# Mutating a minibinder against an HPt domain protein

The target was an HPt domain-containing protein from Bdellovibrio.

Target sequence: MEIDSDLVGVSKQLRALSGFDSHAFNHLLEDTTANTVLRILARFCVSLNECIPALERGSISGESEVVWKAAHKLAGSAEMLGFKEFGKRSKDLSWQLKQSEHIGENLEDVTLYVAQARQLAIHLEAVFPNQKRYL

Starting binder sequence: NKKKKKKKKERKKKIIKLKKKIRKLKRELERVKKLPEDKENDQKIDDLYIEINWAKLDLEYYESQD

Predicted complex (target, then binder):
């Protein structure tokens, strides 16, 4: 079936990614269906591509709310899907910036986070080309 | 220190509330999984997984505090 073929291909490429948390990914697959996993991954890809411009705007404006809201949105599924480090950074950054109105001394962390988000987005476009099927 | 003690008590209340929220969300997820497969129910399932994960991350944060 097409769903099973997509899952096999996506899984193989994700597990080859350095630092990918296969245990988290397997746990999700065991708890639900391939279709649900692929839908959640597809939604994460959309969110990631939508959030990157928001993160870039927020880093320039210095307004913490724009950045922490985007990071919070991405944290919702990142670790569950196997993006352990990115998910943890998304959560930590969201919490840090929620405490103040301005990015301030966190600008280096935000800049690094945006670069990490862009690299993940590029990788996901390559490994999951059929993602629109699951939206 | 009275201020430190109050802050610690409020942290413990948040932990209890988050644990209750996670249990409630998990029960709702299992309920929706039993419904007919359609776009609305699929979206509810996906949303519930994400909401549970957010609550678990918040719980981890508060549990790591002293």
């Amino acid at each position: 079936m097409e769903i099973d073929s997509d899952l096999v291909g996506v899984s193989k490429q994700l597990r080859a990614l350095s630092g990918f948390d296969s245990h988290a990914f397997n746990h999700l697959l065991e708890d639900t269906t391939a279709n649900t996993v692929l839908r959640i991954l597809a939604r994460f890809c959309v969110s990631l591509n939508e959030c990157i411009p928001a993160l870039e705007r927020g880093s320039i404006s210095g307004e913490s709310e724009v950045v922490w809201k985007a990071a919070h949105k991405l944290a919702g599924s990142a670790e569950m899907l196997g993006f352990k480090e990115f998910g943890k950074r998304s959560k930590d950054l969201s919490w840090q910036l929620k405490q103040s109105e301005h990015i301030g001394e966190n600008l280096e962390d935000v800049t690094l986070y945006v670069a990490q988000a862009r690299q993940l987005a590029i990788h996901l476009e390559a490994v999951f080309p059929n993602q629109k099927r699951y939206l | 220190n009275k201020k430190k003690k109050k802050k610690k008590k409020e942290r413990k209340k948040k932990i209890i509330k988050l644990k209750k929220k996670i249990r409630k969300l998990k029960r709702e997820l299992e309920r929706v999984k039993k419904l007919p497969e359609d776009k609305e129910n699929d979206q509810k399932i996906d949303d519930l997984y994400i909401e549970i994960n957010w609550a678990k991350l918040d719980l981890e944060y508060y549990e790591s505090q002293d």

Every structure and binding outcome described here was computed rather than measured.

## Along the binder's second helix

The first design introduced D47E and N53L into the starting binder, which served as the template, and was predicted to bind far more weakly. Binder D47 had formed a salt bridge with target R43, while binder N53 had hydrogen-bonded to the backbone of target A75 and G76. Leucine's side chain cannot make such bonds, a possible cause, but the variant had no reliable pose to inspect.

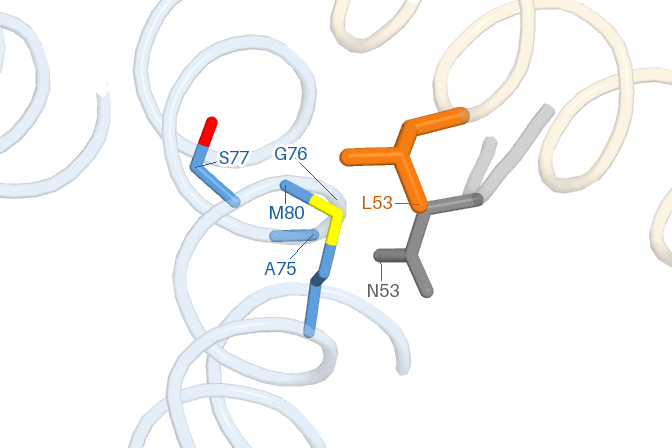
N53L beside target A75, G76, S77 and M80, with the old side chain gray, the new one orange and target residues blue. Only one of the repeated predictions is pictured each time, with dashes for its possible hydrogen bonds; some don't hold up in repeat predictions, and the text doesn't count them.

For K33H with Y49K, the computed result was a large loss relative to the template, with no dependable placement on the target. Binder Y49 had nestled among target L28, T32, T36, I40 and M80 and hydrogen-bonded to target D31, which also paired with K33 from the binder's first helix. A charged lysine probably suited the tyrosine's largely nonpolar surroundings poorly.

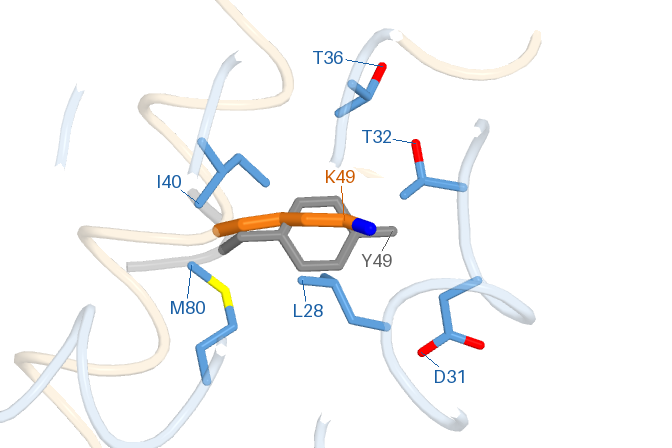
Y49K among target L28, D31, T32, T36, I40 and M80.

Under N53Q and E60A, predicted affinity fell sharply and the pose became uncertain. Glutamine kept the amide but lengthened its reach, perhaps too much for the close approach to target G76. Alanine meanwhile removed the salt bridge from binder E60 to target K91, so either mutation could have been responsible.

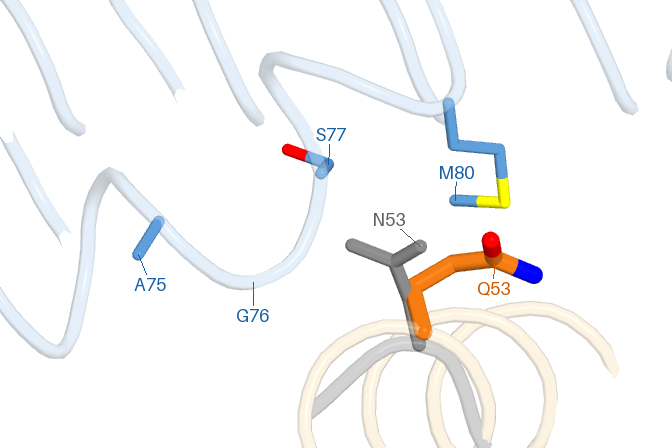
N53Q, overlaid on the template's pose, near target A75, G76, S77 and M80.

## Around the target's arginines

With D46E and E60Y, the modelled association deteriorated greatly. Binder E46 kept the aspartate's salt bridge to target R39 and added one to R43, but binder Y60 found no steady partner. Binder Y49 also lost its side-chain hydrogen bond to target D31 and its packing against T36 and I40. The extra ion pair apparently could not offset these losses.

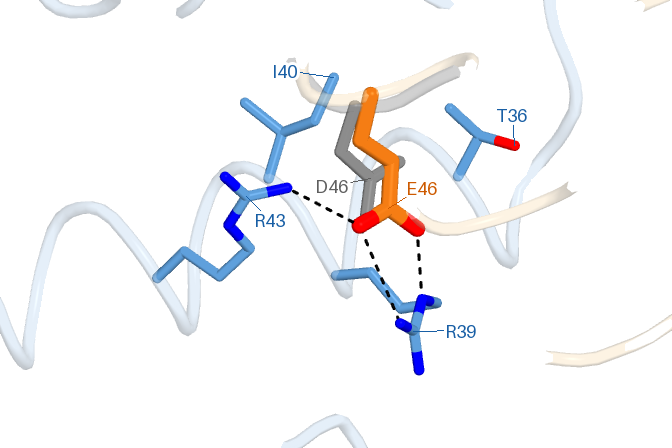
D46E beside target T36, R39, I40 and R43.

The design carrying Q43S and D46S was expected to keep roughly the template's affinity. Binder position 43 only grazed the target before and after. Binder S46 traded the salt bridge with target R39 for a hydrogen bond to R43. Elsewhere, binder D42 lost its own bridge to target R39, while hydrogen bonds appeared to target N35, H72 and K73, perhaps in compensation. Neither mutation was carried forward.

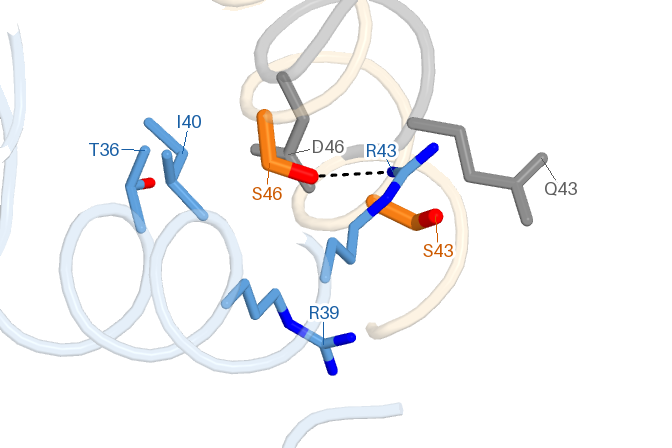
D46S and Q43S near target T36, R39, I40 and R43.

## Packing near target A75, I40 and G76

Applied to the template, K33T and L57H were predicted to be highly detrimental, leaving no trustworthy pose. Threonine could not reproduce the lysine's salt bridge with target D31. Binder L57 had rested against target A75 and K91, where a polar ring may have fitted less well than an aliphatic side chain.

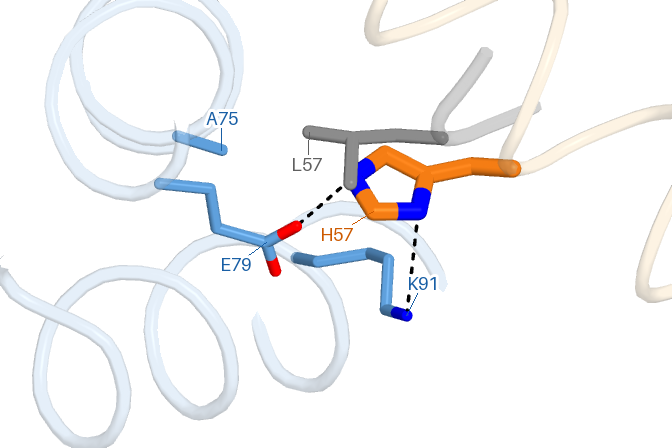
L57H beside target A75, E79 and K91.

K33N with Y49M gave a large loss in computed binding, and the binder could not be placed reliably. The charge facing target D31 was again removed. Methionine is hydrophobic but lacks tyrosine's ring and hydroxyl, so hydrophobicity alone may have been insufficient at binder position 49, although that mutation was not tested alone.

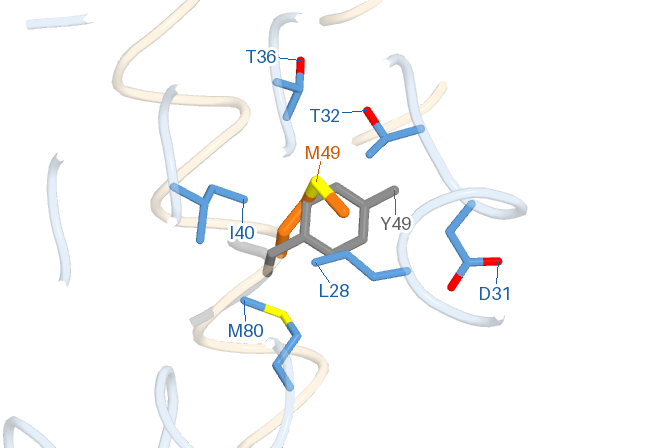
Y49M among target L28, D31, T32, T36, I40 and M80.

Under D42N and I50L, predicted affinity rose. Binder I50 had packed only against target G76, whereas leucine, which branches farther from the backbone, also reached R43 and S77. Binder N42 still leaned on target R39 without a salt bridge, and binder Y49 and N53 each lost a hydrogen bond to the target's backbone. Broader packing plausibly outweighed these costs, though the mutations' effects could not be separated. Both entered the template.

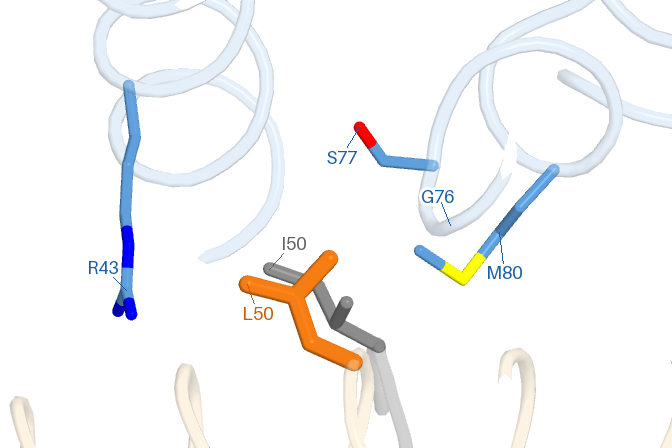
I50L against target R43, G76, S77 and M80.

With Y49N and L57Y, the modelled association became far weaker than that of the new template, and no convincing pose emerged. Asparagine was probably too small and polar to cover the patch around target L28, I40 and M80, while tyrosine may have crowded target A75 and K91.

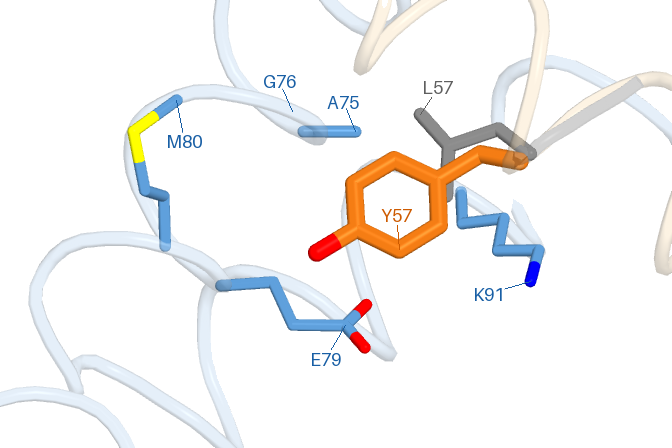
L57Y near target A75, G76, E79, M80 and K91.

## The salt bridges and their neighbours

The design with D46N and E60L was expected to lose much of the template's affinity. It neutralized the binder's partners for target R39 and K91, near opposite ends of the interface. Losing both salt bridges was a plausible explanation, but the pose was too uncertain to reveal new contacts.

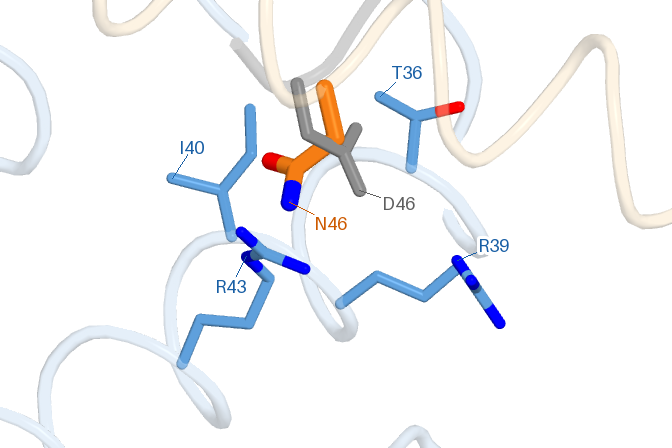
D46N beside target T36, R39, I40 and R43.

Applied together, I45L and D46N were predicted to weaken binding. Binder position 45 merely brushed target T36 with either side chain. Binder N46 lost the aspartate's salt bridge to target R39 and its close packing against R39 and I40, making it the likelier cause. Since serine had been tolerated there in an earlier design while bonding to target R43, the problem may have been the lack of a replacement contact.

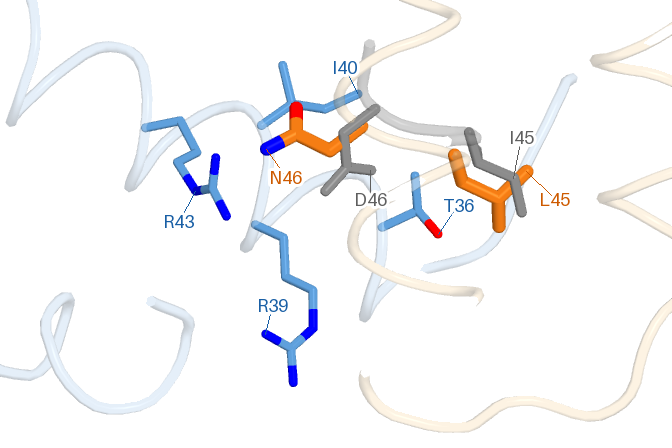
D46N and I45L near target T36, R39, I40 and R43.

For K33M with L50F, the computed result was approximate parity, and the template stayed unchanged. Binder M33 touched target T32 but gave up the lysine's salt bridge and hydrogen bond with target D31. Binder F50 kept contact with target R43 and S77 and exchanged G76 for I40. The mutations might each have been neutral or might have cancelled out.

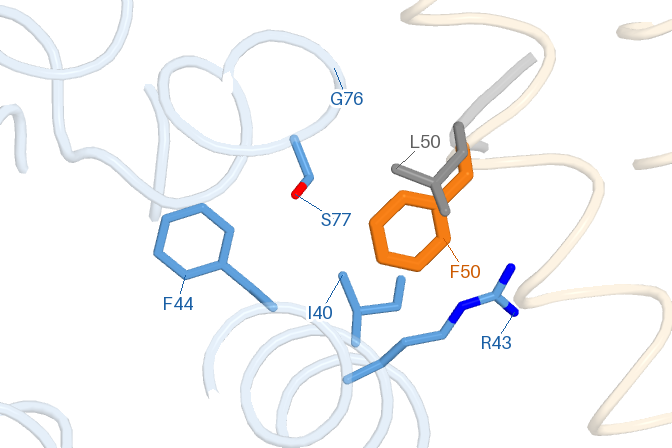
L50F among target I40, R43, F44, G76 and S77.

Under D47I and E60K, predicted affinity dropped. Binder I47 lost the salt bridge to target R43 and made no lasting contact, although binder D46 picked up that arginine. Binder K60 still lay against target W95 but put a positive charge beside target K91, probably turning an attraction into a repulsion.

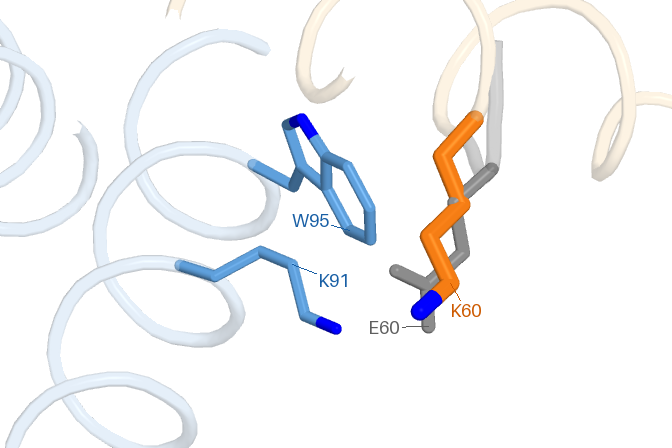
E60K beside target K91 and W95.

## The surface around target M80

With L50F and L57V, the modelled association improved, and both mutations joined the template. Binder F50 left target G76 but kept R43 and S77 and reached I40 and M80, nonpolar partners suited to an aromatic ring. The smaller binder V57 retained target A75 and K91 and added H72, while binder W54 lost its hydrogen bond to that histidine's backbone and its contact with target G76. L50F had brought no gain alongside K33M, so keeping binder K33, introducing V57 or both may have mattered.

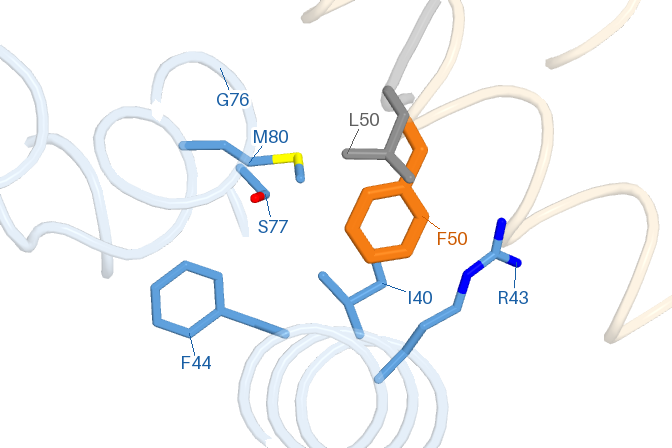
L50F among target I40, R43, F44, G76, S77 and M80.

The design bearing F50M and E60M was expected to lose affinity relative to this template. Of the phenylalanine's partners, binder M50 kept only target S77, suggesting that a flexible chain filled the site less well than a ring. Binder M60 only skimmed target K91, having lost both the salt bridge and the packing against target W95.

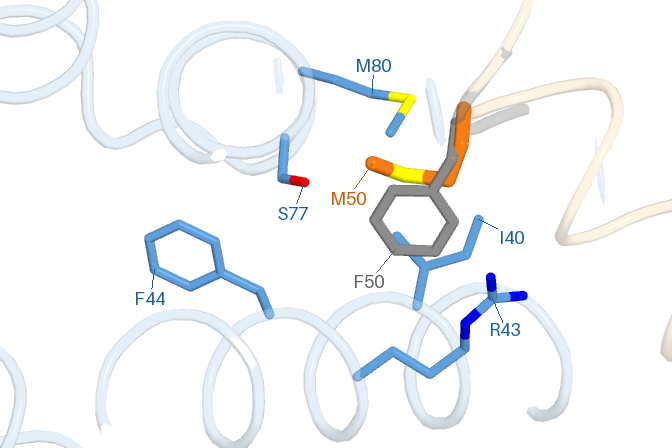
F50M among target I40, R43, F44, S77 and M80.

Applied to the same template, Y49F and V57A were predicted to be detrimental to binding. Binder F49 preserved the ring's packing but lacked the hydroxyl that had bonded to target D31. Binder A57 made only glancing contacts where valine had rested against target H72, A75 and K91. Either small deletion could have explained the loss.

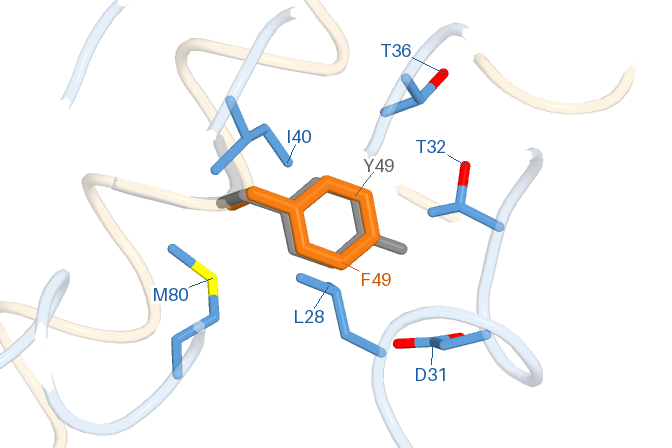
Y49F among target L28, D31, T32, T36, I40 and M80.

## The whole interface

The best design overall carried D42N, I50F and L57V. It had a confidently modelled interface and was predicted to bind better than the starting binder.

Final binder sequence: NKKKKKKKKERKKKIIKLKKKIRKLKRELERVKKLPEDKENNQKIDDLYFEINWAKVDLEYYESQD

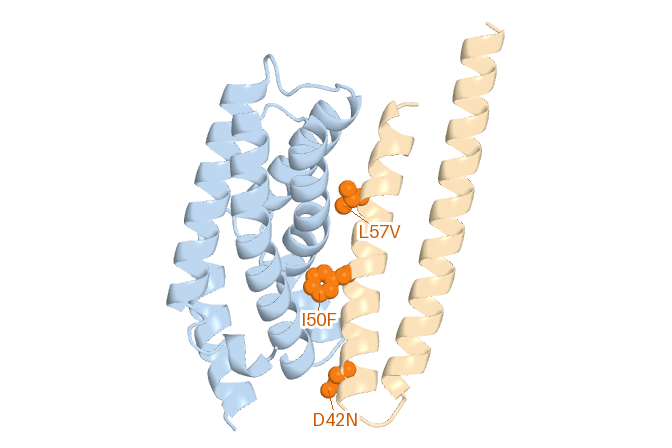
The final complex, with the target pale blue, the binder pale orange and the side chains of D42N, I50F and L57V as orange spheres.

Because mutations always came in pairs, the preferences at single positions remained inferences. The predictions favored an aromatic centre on the binder's second helix: tyrosine at 49, covering target L28, I40 and M80 while bonding to D31, and phenylalanine at 50, spanning target I40, R43, S77 and M80. Farther along, they favored a compact asparagine at binder position 53 against target G76, and a modest aliphatic side chain such as valine at 57. Binder W54 and Y61 contacted target H72 and W95 respectively but were never varied.

Around that centre, the predictions favored complementary charges, with binder K33, D46, D47 and E60 facing target D31, R39, R43 and K91 respectively. Charge was dispensable at binder position 42, and replacements at 33 and 46 were each tolerated in one pairing. The changes to avoid in the binder, on this evidence, were replacing Y49 or E60, lengthening N53 or making it nonpolar, leaving position 46 without a polar partner, and putting a ring or an alanine at 57.